Sequence variants of a minibinder against FabZ

The target is 3-hydroxyacyl-[acyl-carrier-protein] dehydratase FabZ.

Target sequence: MDIHAIVKQLPHRYPFLLVDKVIELERNTRIKAIKNVTCNEPYFMGHFPGRPVMPGVLILEALAQAAGLLAFDAMGKVPDENNLYYLVGIDGARFKRPVEPGDQLILAITIDRVRGGIWKFKGLASVGDEVACEAELMCTMRSVGEPDRS

Starting binder: GESEKEAKRKMYFRFIKKLLGAEKQQIEFYPKSEELKAEAYKQIEKLQKALDKESQDAFYKAFEEASKILKEKGLVPLAYTIKRIKNKFDRLMQ

In silico complex, binder last:
């Protein structure tokens, strides 16, 4: 799945789109995607002068976007103005090395559980053989204009 | 009904607290002195304690105070990161 297909299946655009390519997708099971981290990333402005480090919350956001591709594929849906995908929970987040320009993040996501419109995933972000981040992610889809009656 | 809405609201406070916790782990990778790392930890912990109150106003007040201190101490990138987290909180609480 190339970038042209990804932008049809995620609403995110520059500078918030953090998935460049999907290299593996098993429906209802797992996805592997790529984020190439370059020196030209907008979030390196000021973070940190002379020592660029990808913010941890953006590593988690990249994992959540890969999870969104897996979820939309599993539902047989595409995002539109009436469907919004949100990261609403994380658990067990561990950051094991910094992520820097020149790194290629492999974003590996597995569906753990789907219940009541809540999607739980196991996420692993790696650079080569090294784990950069592991976390459990909880995401939901929210329809625009649907009342929050709960 | 109202109990489900309150349960979602509580979930969002916990989620934002956990996002701050994730960023707190990243401080060890900052190319900053131990003194500045300690200040970064302190400001994130204050935000987390404000979220324990489950009050939007308490969190916004703590955010403004933390953002000001972080910018004054030269931890501007962290101030931007907590602003991204605050913006996510705003969207969830709509």
């Amino acid at each position: 799945m190339d970038i042209h297909a990804i932008v049809k299946q995620l609403p995110h655009r520059y500078p918030f789109l953090l998935v460049d390519k999907v290299i593996e997708l098993e429906r209802n099971t797992r996805i592997k995607a790529i984020k190439n981290v370059t020196c030209n990333e907008p979030y390196f402005m000021g973070h940190f002068p002379g020592r660029p480090v990808m913010p941890g919350v953006l590593i988690l956001e990249a994992l959540a976007q890969a999870a969104g591709l897996l979820a939309f594929d599993a539902m047989g849906k595409v995002p539109d103005e009436n469907n919004l995908y949100y990261l609403v929970g994380i658990d067990g987040a561990r950051f094991k090395r910094p992520v820097e320009p020149g790194d290629q993040l492999i974003l590996a996501i597995t569906i753990d559980r789907v219940r009541g419109g809540i999607w739980k995933f196991k996420g692993l972000a790696s650079v080569g053989d090294e784990v950069a981040c592991e976390a459990e992610l909880m995401c939901t889809m929210r329809s625009v204009g649907e009342p929050d009656r709960s | 009904g109202e109990s489900e809405k309150e349960a979602k609201r509580k979930m969002y406070f916990r989620f934002i607290k956990k996002l701050l916790g994730a960023e707190k782990q990243q401080i060890e990778f900052y190319p900053k002195s131990e003194e500045l790392k300690a200040e970064a930890y302190k400001q994130i912990e204050k935000l987390q304690k404000a979220l324990d109150k489950e009050s939007q106003d308490a969190f916004y007040k703590a955010f403004e105070e933390a953002s000001k201190i972080l910018k004054e101490k030269g931890l501007v990138p962290l101030a931007y990161t907590i602003k991204r987290i605050k913006n996510k909180f705003d969207r969830l609480m709509q």

All structures and outcomes here are a structural model's predictions, plausible but untested by experiment.

Round 1 substitutes F to L at position 15, in the binder's first helix, where the ring lies along FabZ strand residues L87, V88, G89 and I90. The calculation disfavors it, so the starting design remains the incumbent, the best so far. The model cannot place the variant reliably. Leucine is still hydrophobic, but probably covers this strand less well than a broad, flat ring.

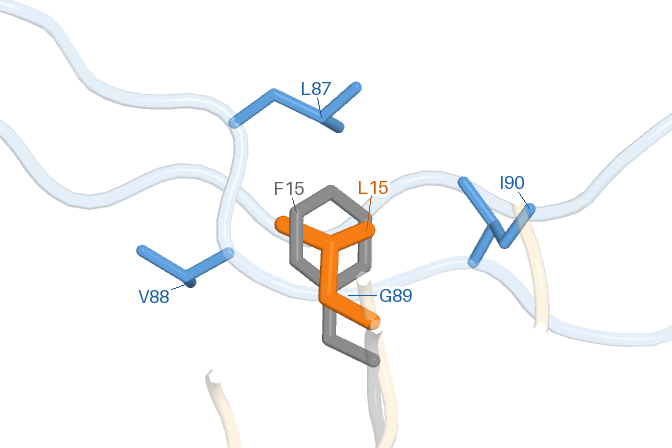
F to L at position 15, with the old side chain gray, the new one orange, and FabZ L87, V88, G89 and I90 blue. Only one of the repeated predictions is pictured each time, with dashes for its possible hydrogen bonds; the discussion ignores those that don't recur across predictions.

Round 2 tries K to I at position 32, a binder loop residue resting against FabZ F48. This is expected to enhance affinity greatly, and the variant becomes the incumbent. Isoleucine keeps that contact, while binder Y30 gains packing against FabZ H47 and V53, and binder Y12 loses a hydrogen bond to FabZ R142. A compact nonpolar side chain plausibly suits the aromatic neighbor better than a flexible, charged one, and may help seat the loop.

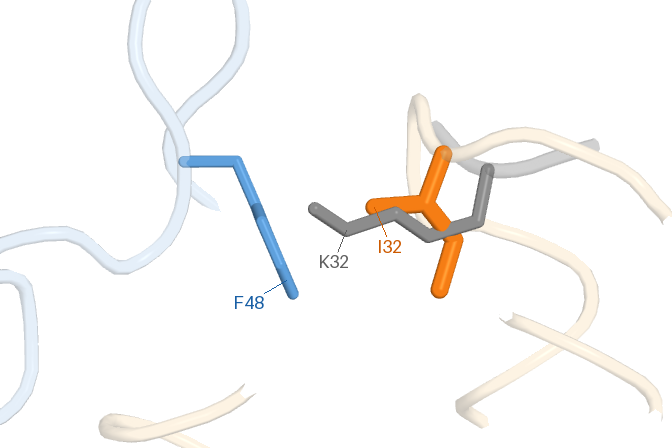
K to I at position 32, beside FabZ F48.

Round 3 makes Y to A at position 30, whose tyrosine touches FabZ H47, F48 and V53 and hydrogen bonds to the histidine. By the model, the variant is far less likely to bind than the incumbent. Alanine reaches only FabZ F48, and binder I32 loses its hold on that ring. New contacts from binder E23 to FabZ H47 and binder P77 to FabZ P49 do not compensate, suggesting that tyrosine's bulk helps position the loop.

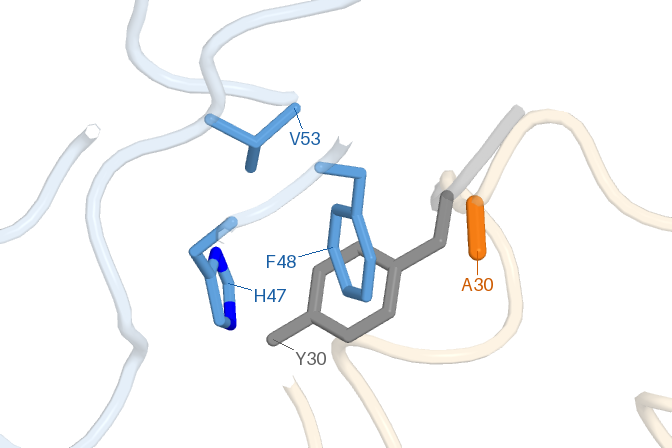
Y to A at position 30, with FabZ H47, F48 and V53.

Round 4 substitutes Q to V at position 26, where the first helix meets FabZ G56 and F95. The calculation strongly favors it, and it is carried forward. Valine touches only FabZ F95, but binder E23 now hydrogen bonds to the backbone of FabZ G56 and V57, and binder Q25 reaches FabZ R94. Some contacts lapse, including binder Y30 with FabZ H47. The shorter, nonpolar side chain may suit the aromatic ring while clearing room for the glutamate.

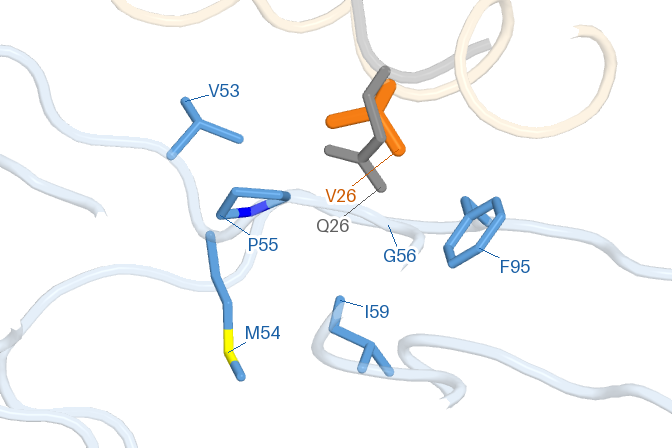
Q to V at position 26, with nearby FabZ residues including P55, G56 and F95.

Round 5 changes E to K at position 23. Besides making those backbone hydrogen bonds, the glutamate lies against FabZ P55. The substitution is expected to hurt badly and is dropped. No dependable binding geometry emerges. FabZ G56 and V57 begin a helix, where exposed backbone NH groups typically welcome a carboxylate, so lysine probably fails because it is positive and cannot accept their hydrogen bonds.

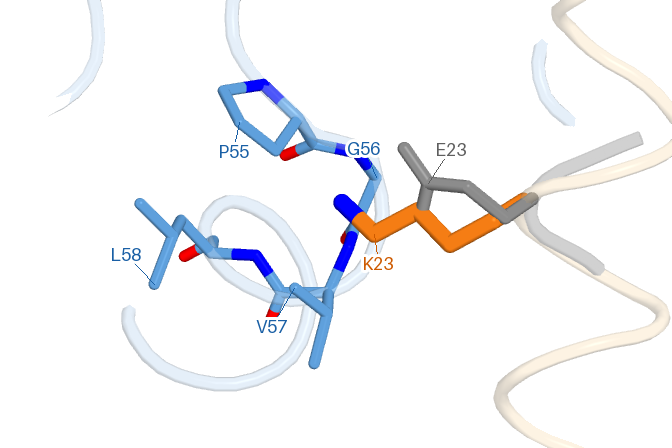
E to K at position 23, overlaid on the incumbent's pose beside FabZ P55, G56, V57 and L58.

Round 6 moves to the binder's fourth helix with Y to F at position 80, which contacts FabZ Y43. It is strongly disfavored by the calculation. Yet phenylalanine touches FabZ P42, Y43 and M45, and binder R84 gains FabZ L58, although binder Q25 loses FabZ R94. These contacts do not explain so large a penalty for removing a hydroxyl.

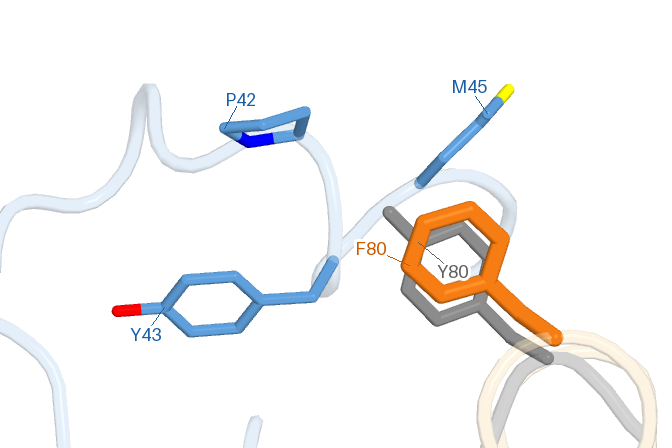
Y to F at position 80, with FabZ P42, Y43 and M45.

Round 7 tries P to D at position 31, a loop proline leaning on FabZ R51. The change is expected to reduce affinity sharply. Aspartate might seem a natural partner for arginine, but the model finds no convincing placement for the variant. Proline's rigidity may be what presents the neighboring binder residues Y30 and I32 to the target.

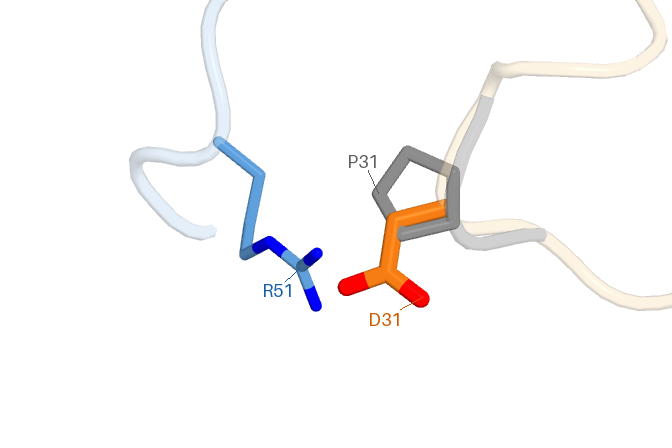
P to D at position 31, overlaid on the incumbent's pose beside FabZ R51.

Round 8 substitutes F to D at position 29, at the end of the first helix, where the ring spans FabZ F95, K96, R97 and P98. The model rates this variant much less likely to bind and leaves its position uncertain. Despite its positive charges, this FabZ loop appears to offer a packing surface of rings and side-chain carbons, which a small carboxylate would cover poorly.

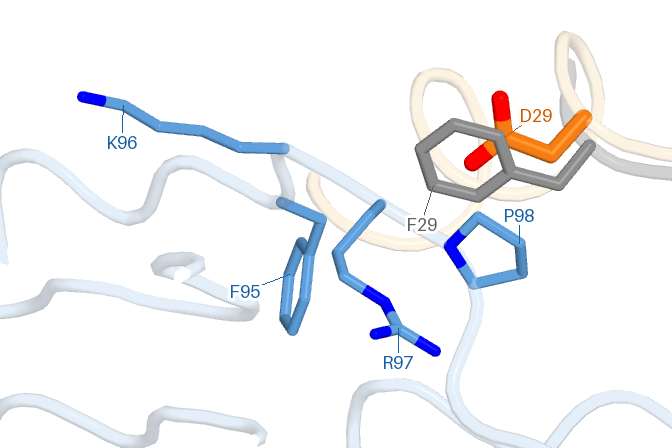
F to D at position 29, overlaid on the incumbent's pose beside FabZ F95, K96, R97 and P98.

Round 9 combines Y to L at position 30 with T to W at position 81. In the incumbent, the tyrosine touches FabZ V53 and the threonine, in the fourth helix, touches FabZ P55. The pair is heavily disfavored by the calculation. Leucine retains its predecessor's contact and tryptophan spreads over FabZ Y43, P55 and L58, but binder I85 comes off FabZ V57. The large indole may displace the helix, or the loop may miss its tyrosine; neither substitution can be blamed alone.

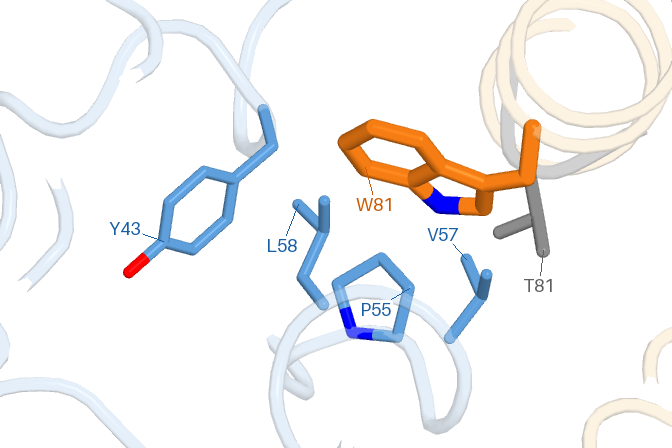
T to W at position 81, with FabZ Y43, P55, V57 and L58.

Round 10 makes R to F at position 91, late in the fourth helix, where arginine has no lasting target contact. This is expected to help, and it joins the incumbent. The new ring meets FabZ Y86, plausibly extending the interface through aromatic packing. Further along the helix, binder R84 trades FabZ F16 for L58, and binder Y80 leaves FabZ Y43.

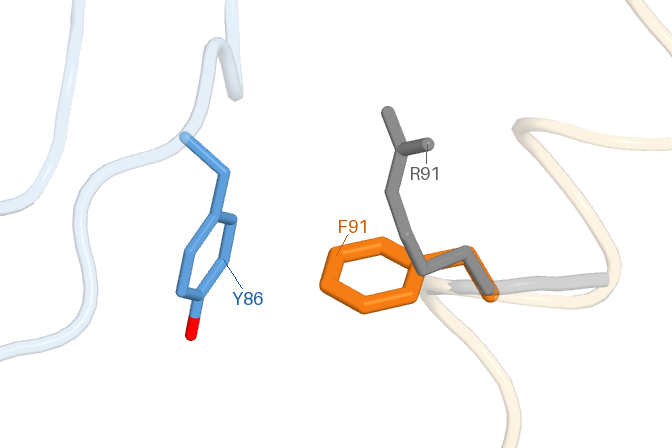
R to F at position 91, beside FabZ Y86.

Round 11 tries I to V at position 27, a first-helix residue with no consistent partner on FabZ. The prediction is essentially unchanged, so isoleucine stays. Valine finds no partner either, although binder A22 regains a contact with FabZ F95. Trimming one carbon away from the interface seems to matter little.

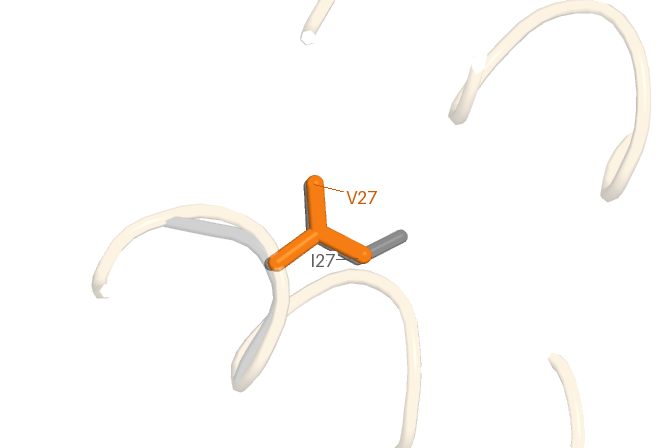
I to V at position 27, with no FabZ residue near enough to draw.

Round 12 substitutes K to M at position 88, where the fourth helix forms a salt bridge with FabZ E61. The calculation is indifferent, and lysine is retained. Methionine rests on FabZ V57 instead, while binder Y80 and R84 recover FabZ Y43 and F16, respectively. The added packing may roughly offset the lost charge pair.

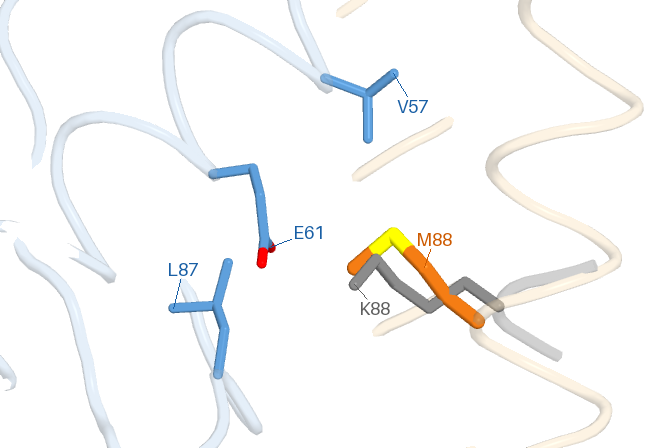
K to M at position 88, with FabZ V57, E61 and L87.

Round 13 changes F to I at position 15, whose ring still covers FabZ L87 through I90. It is expected to reduce affinity and is not kept. Isoleucine holds FabZ V88, G89 and I90 but misses L87, and binder Y12 loses FabZ V88. Together with the leucine result, this suggests that the strand calls for aromatic reach and shape as well as hydrophobicity.

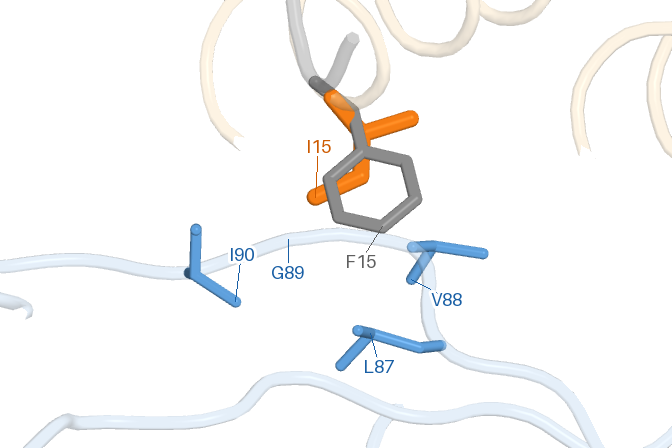
F to I at position 15, with FabZ L87, V88, G89 and I90.

Round 14 tries E to R at position 23, replacing the glutamate that touches FabZ P55 and bonds to the backbone of G56 and V57. Binding becomes far less likely, by the model, which settles on no trustworthy complex. Arginine, like lysine, is a positively charged hydrogen bond donor, reinforcing the inference that this site needs an acceptor.

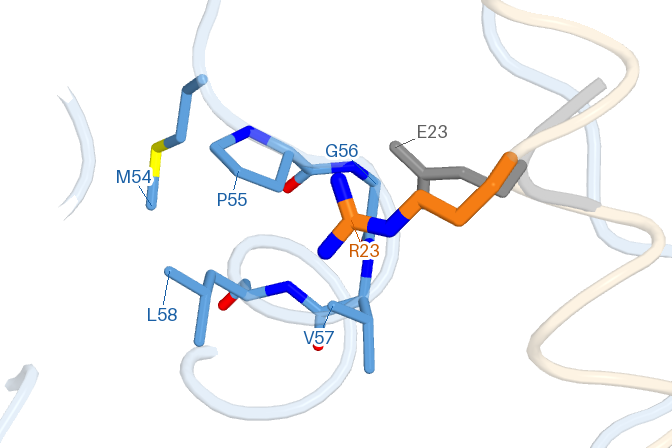
E to R at position 23, overlaid on the incumbent's pose beside FabZ M54 through L58.

Round 15 makes G to F at position 74, a loop residue that only grazes FabZ F48. This is expected neither to help nor to hurt, and glycine stays. Phenylalanine also just brushes that ring, with some contacts reshuffled elsewhere. The position is probably too peripheral for extra bulk to count.

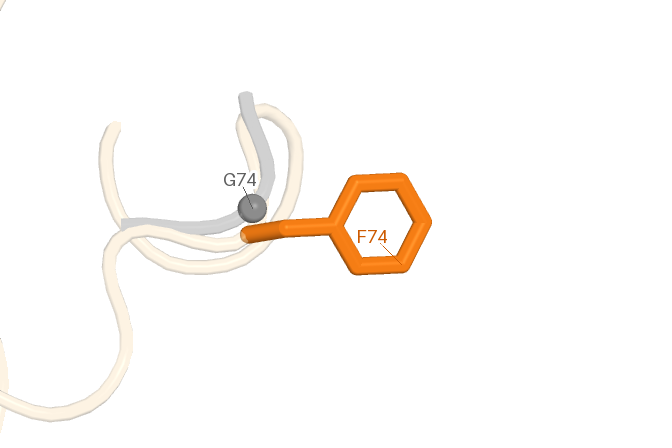
G to F at position 74, with no FabZ residue near enough to draw.

Round 16 pairs Y to E at position 80 with R to I at position 84. The tyrosine currently touches FabZ M45, and the arginine, one helical turn on, touches FabZ Y43 and L58. The calculation favors the pair, and both enter the incumbent. Glutamate makes no stable target contact, while isoleucine sits on FabZ V57 and L58, and binder E23 shifts its packing from FabZ P55 to G56. Matching an aliphatic side chain to an aliphatic patch is a plausible benefit, but the credit cannot be divided. Despite round 6, tyrosine at position 80 is dispensable in this combination.

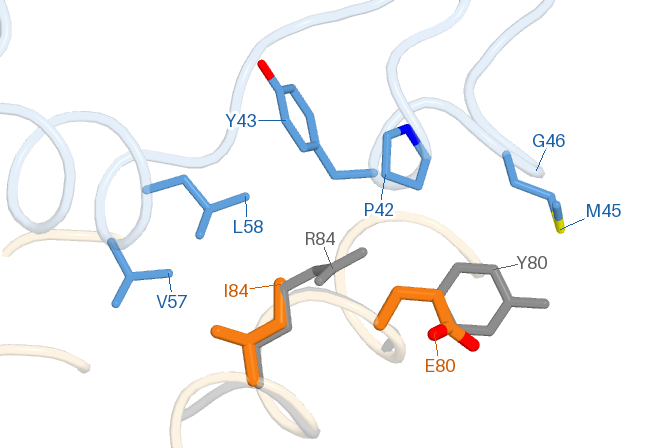
Y to E at position 80 and R to I at position 84, with FabZ residues including Y43, M45, V57 and L58.

Round 17 substitutes Y to F at position 12, where the first helix touches FabZ V88. Predicted affinity holds about level, and the incumbent stands. Phenylalanine makes the same contact, so the hydroxyl appears to contribute little here.

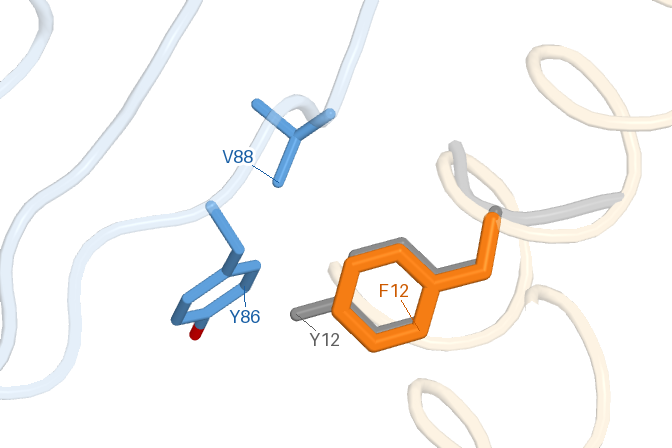
Y to F at position 12, with FabZ Y86 and V88.

Round 18 tries G to S at position 1, the binder's N terminus, which has no persistent target contact. The calculation shows no real preference, so glycine remains. Serine likewise stays unengaged, as might be expected of a loose chain end, and a new contact between binder K8 and FabZ D148 brings no evident benefit.

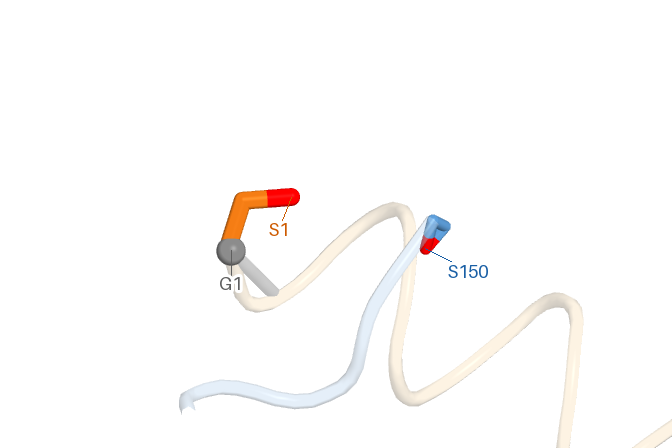
G to S at position 1, with FabZ S150.

The best design overall carries Q to V at position 26, K to I at 32, Y to E at 80, R to I at 84 and R to F at 91. The calculation favors it by a wide margin over the start and models its interface with confidence.

Final binder: GESEKEAKRKMYFRFIKKLLGAEKQVIEFYPISEELKAEAYKQIEKLQKALDKESQDAFYKAFEEASKILKEKGLVPLAETIKIIKNKFDFLMQ

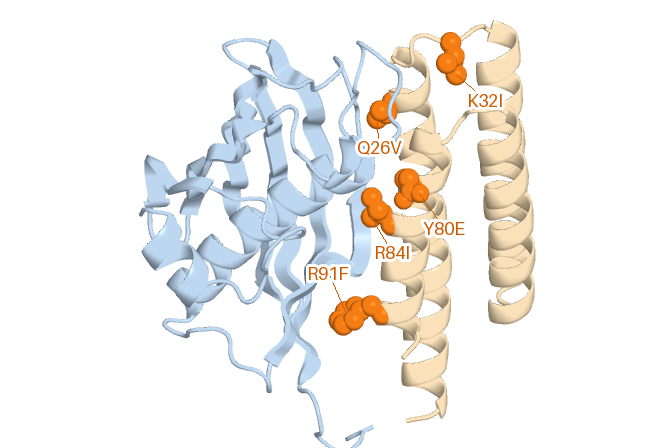
The final complex, with FabZ pale blue, the binder pale orange and the side chains that differ from the start as orange spheres.

For this face of FabZ, the predictions favor broad nonpolar packing around a few hydrogen bonds to the target's backbone. In the binder's first helix, that means aromatic rings at 15, over FabZ L87 through I90, and at 29, over FabZ F95 through P98, with a small hydrophobic residue at 26. Binder E23 supplies an acceptor for FabZ G56 and V57, while binder Q25, never varied, bonds to the backbone of FabZ A93 and F95. In the binder's loop, the preferred set is Y30, P31 and I32, gathered around FabZ F48.

In the fourth helix, the predictions favor an aromatic residue at 91 against FabZ L84 and Y86, and the combination of binder E80 and I84, with the isoleucine facing FabZ V57 and L58. Position 88 accepts either lysine or methionine, and the substitutions tried at 1, 12, 27 and 74 make little difference. The model argues against positive charge at 23, aspartate at 29 or 31, leucine or isoleucine at 15, alanine at 30, phenylalanine at 80, and leucine at 30 combined with tryptophan at 81. Those last two variants each give a side chain more target neighbors, so added contact alone is a poor guide to predicted binding.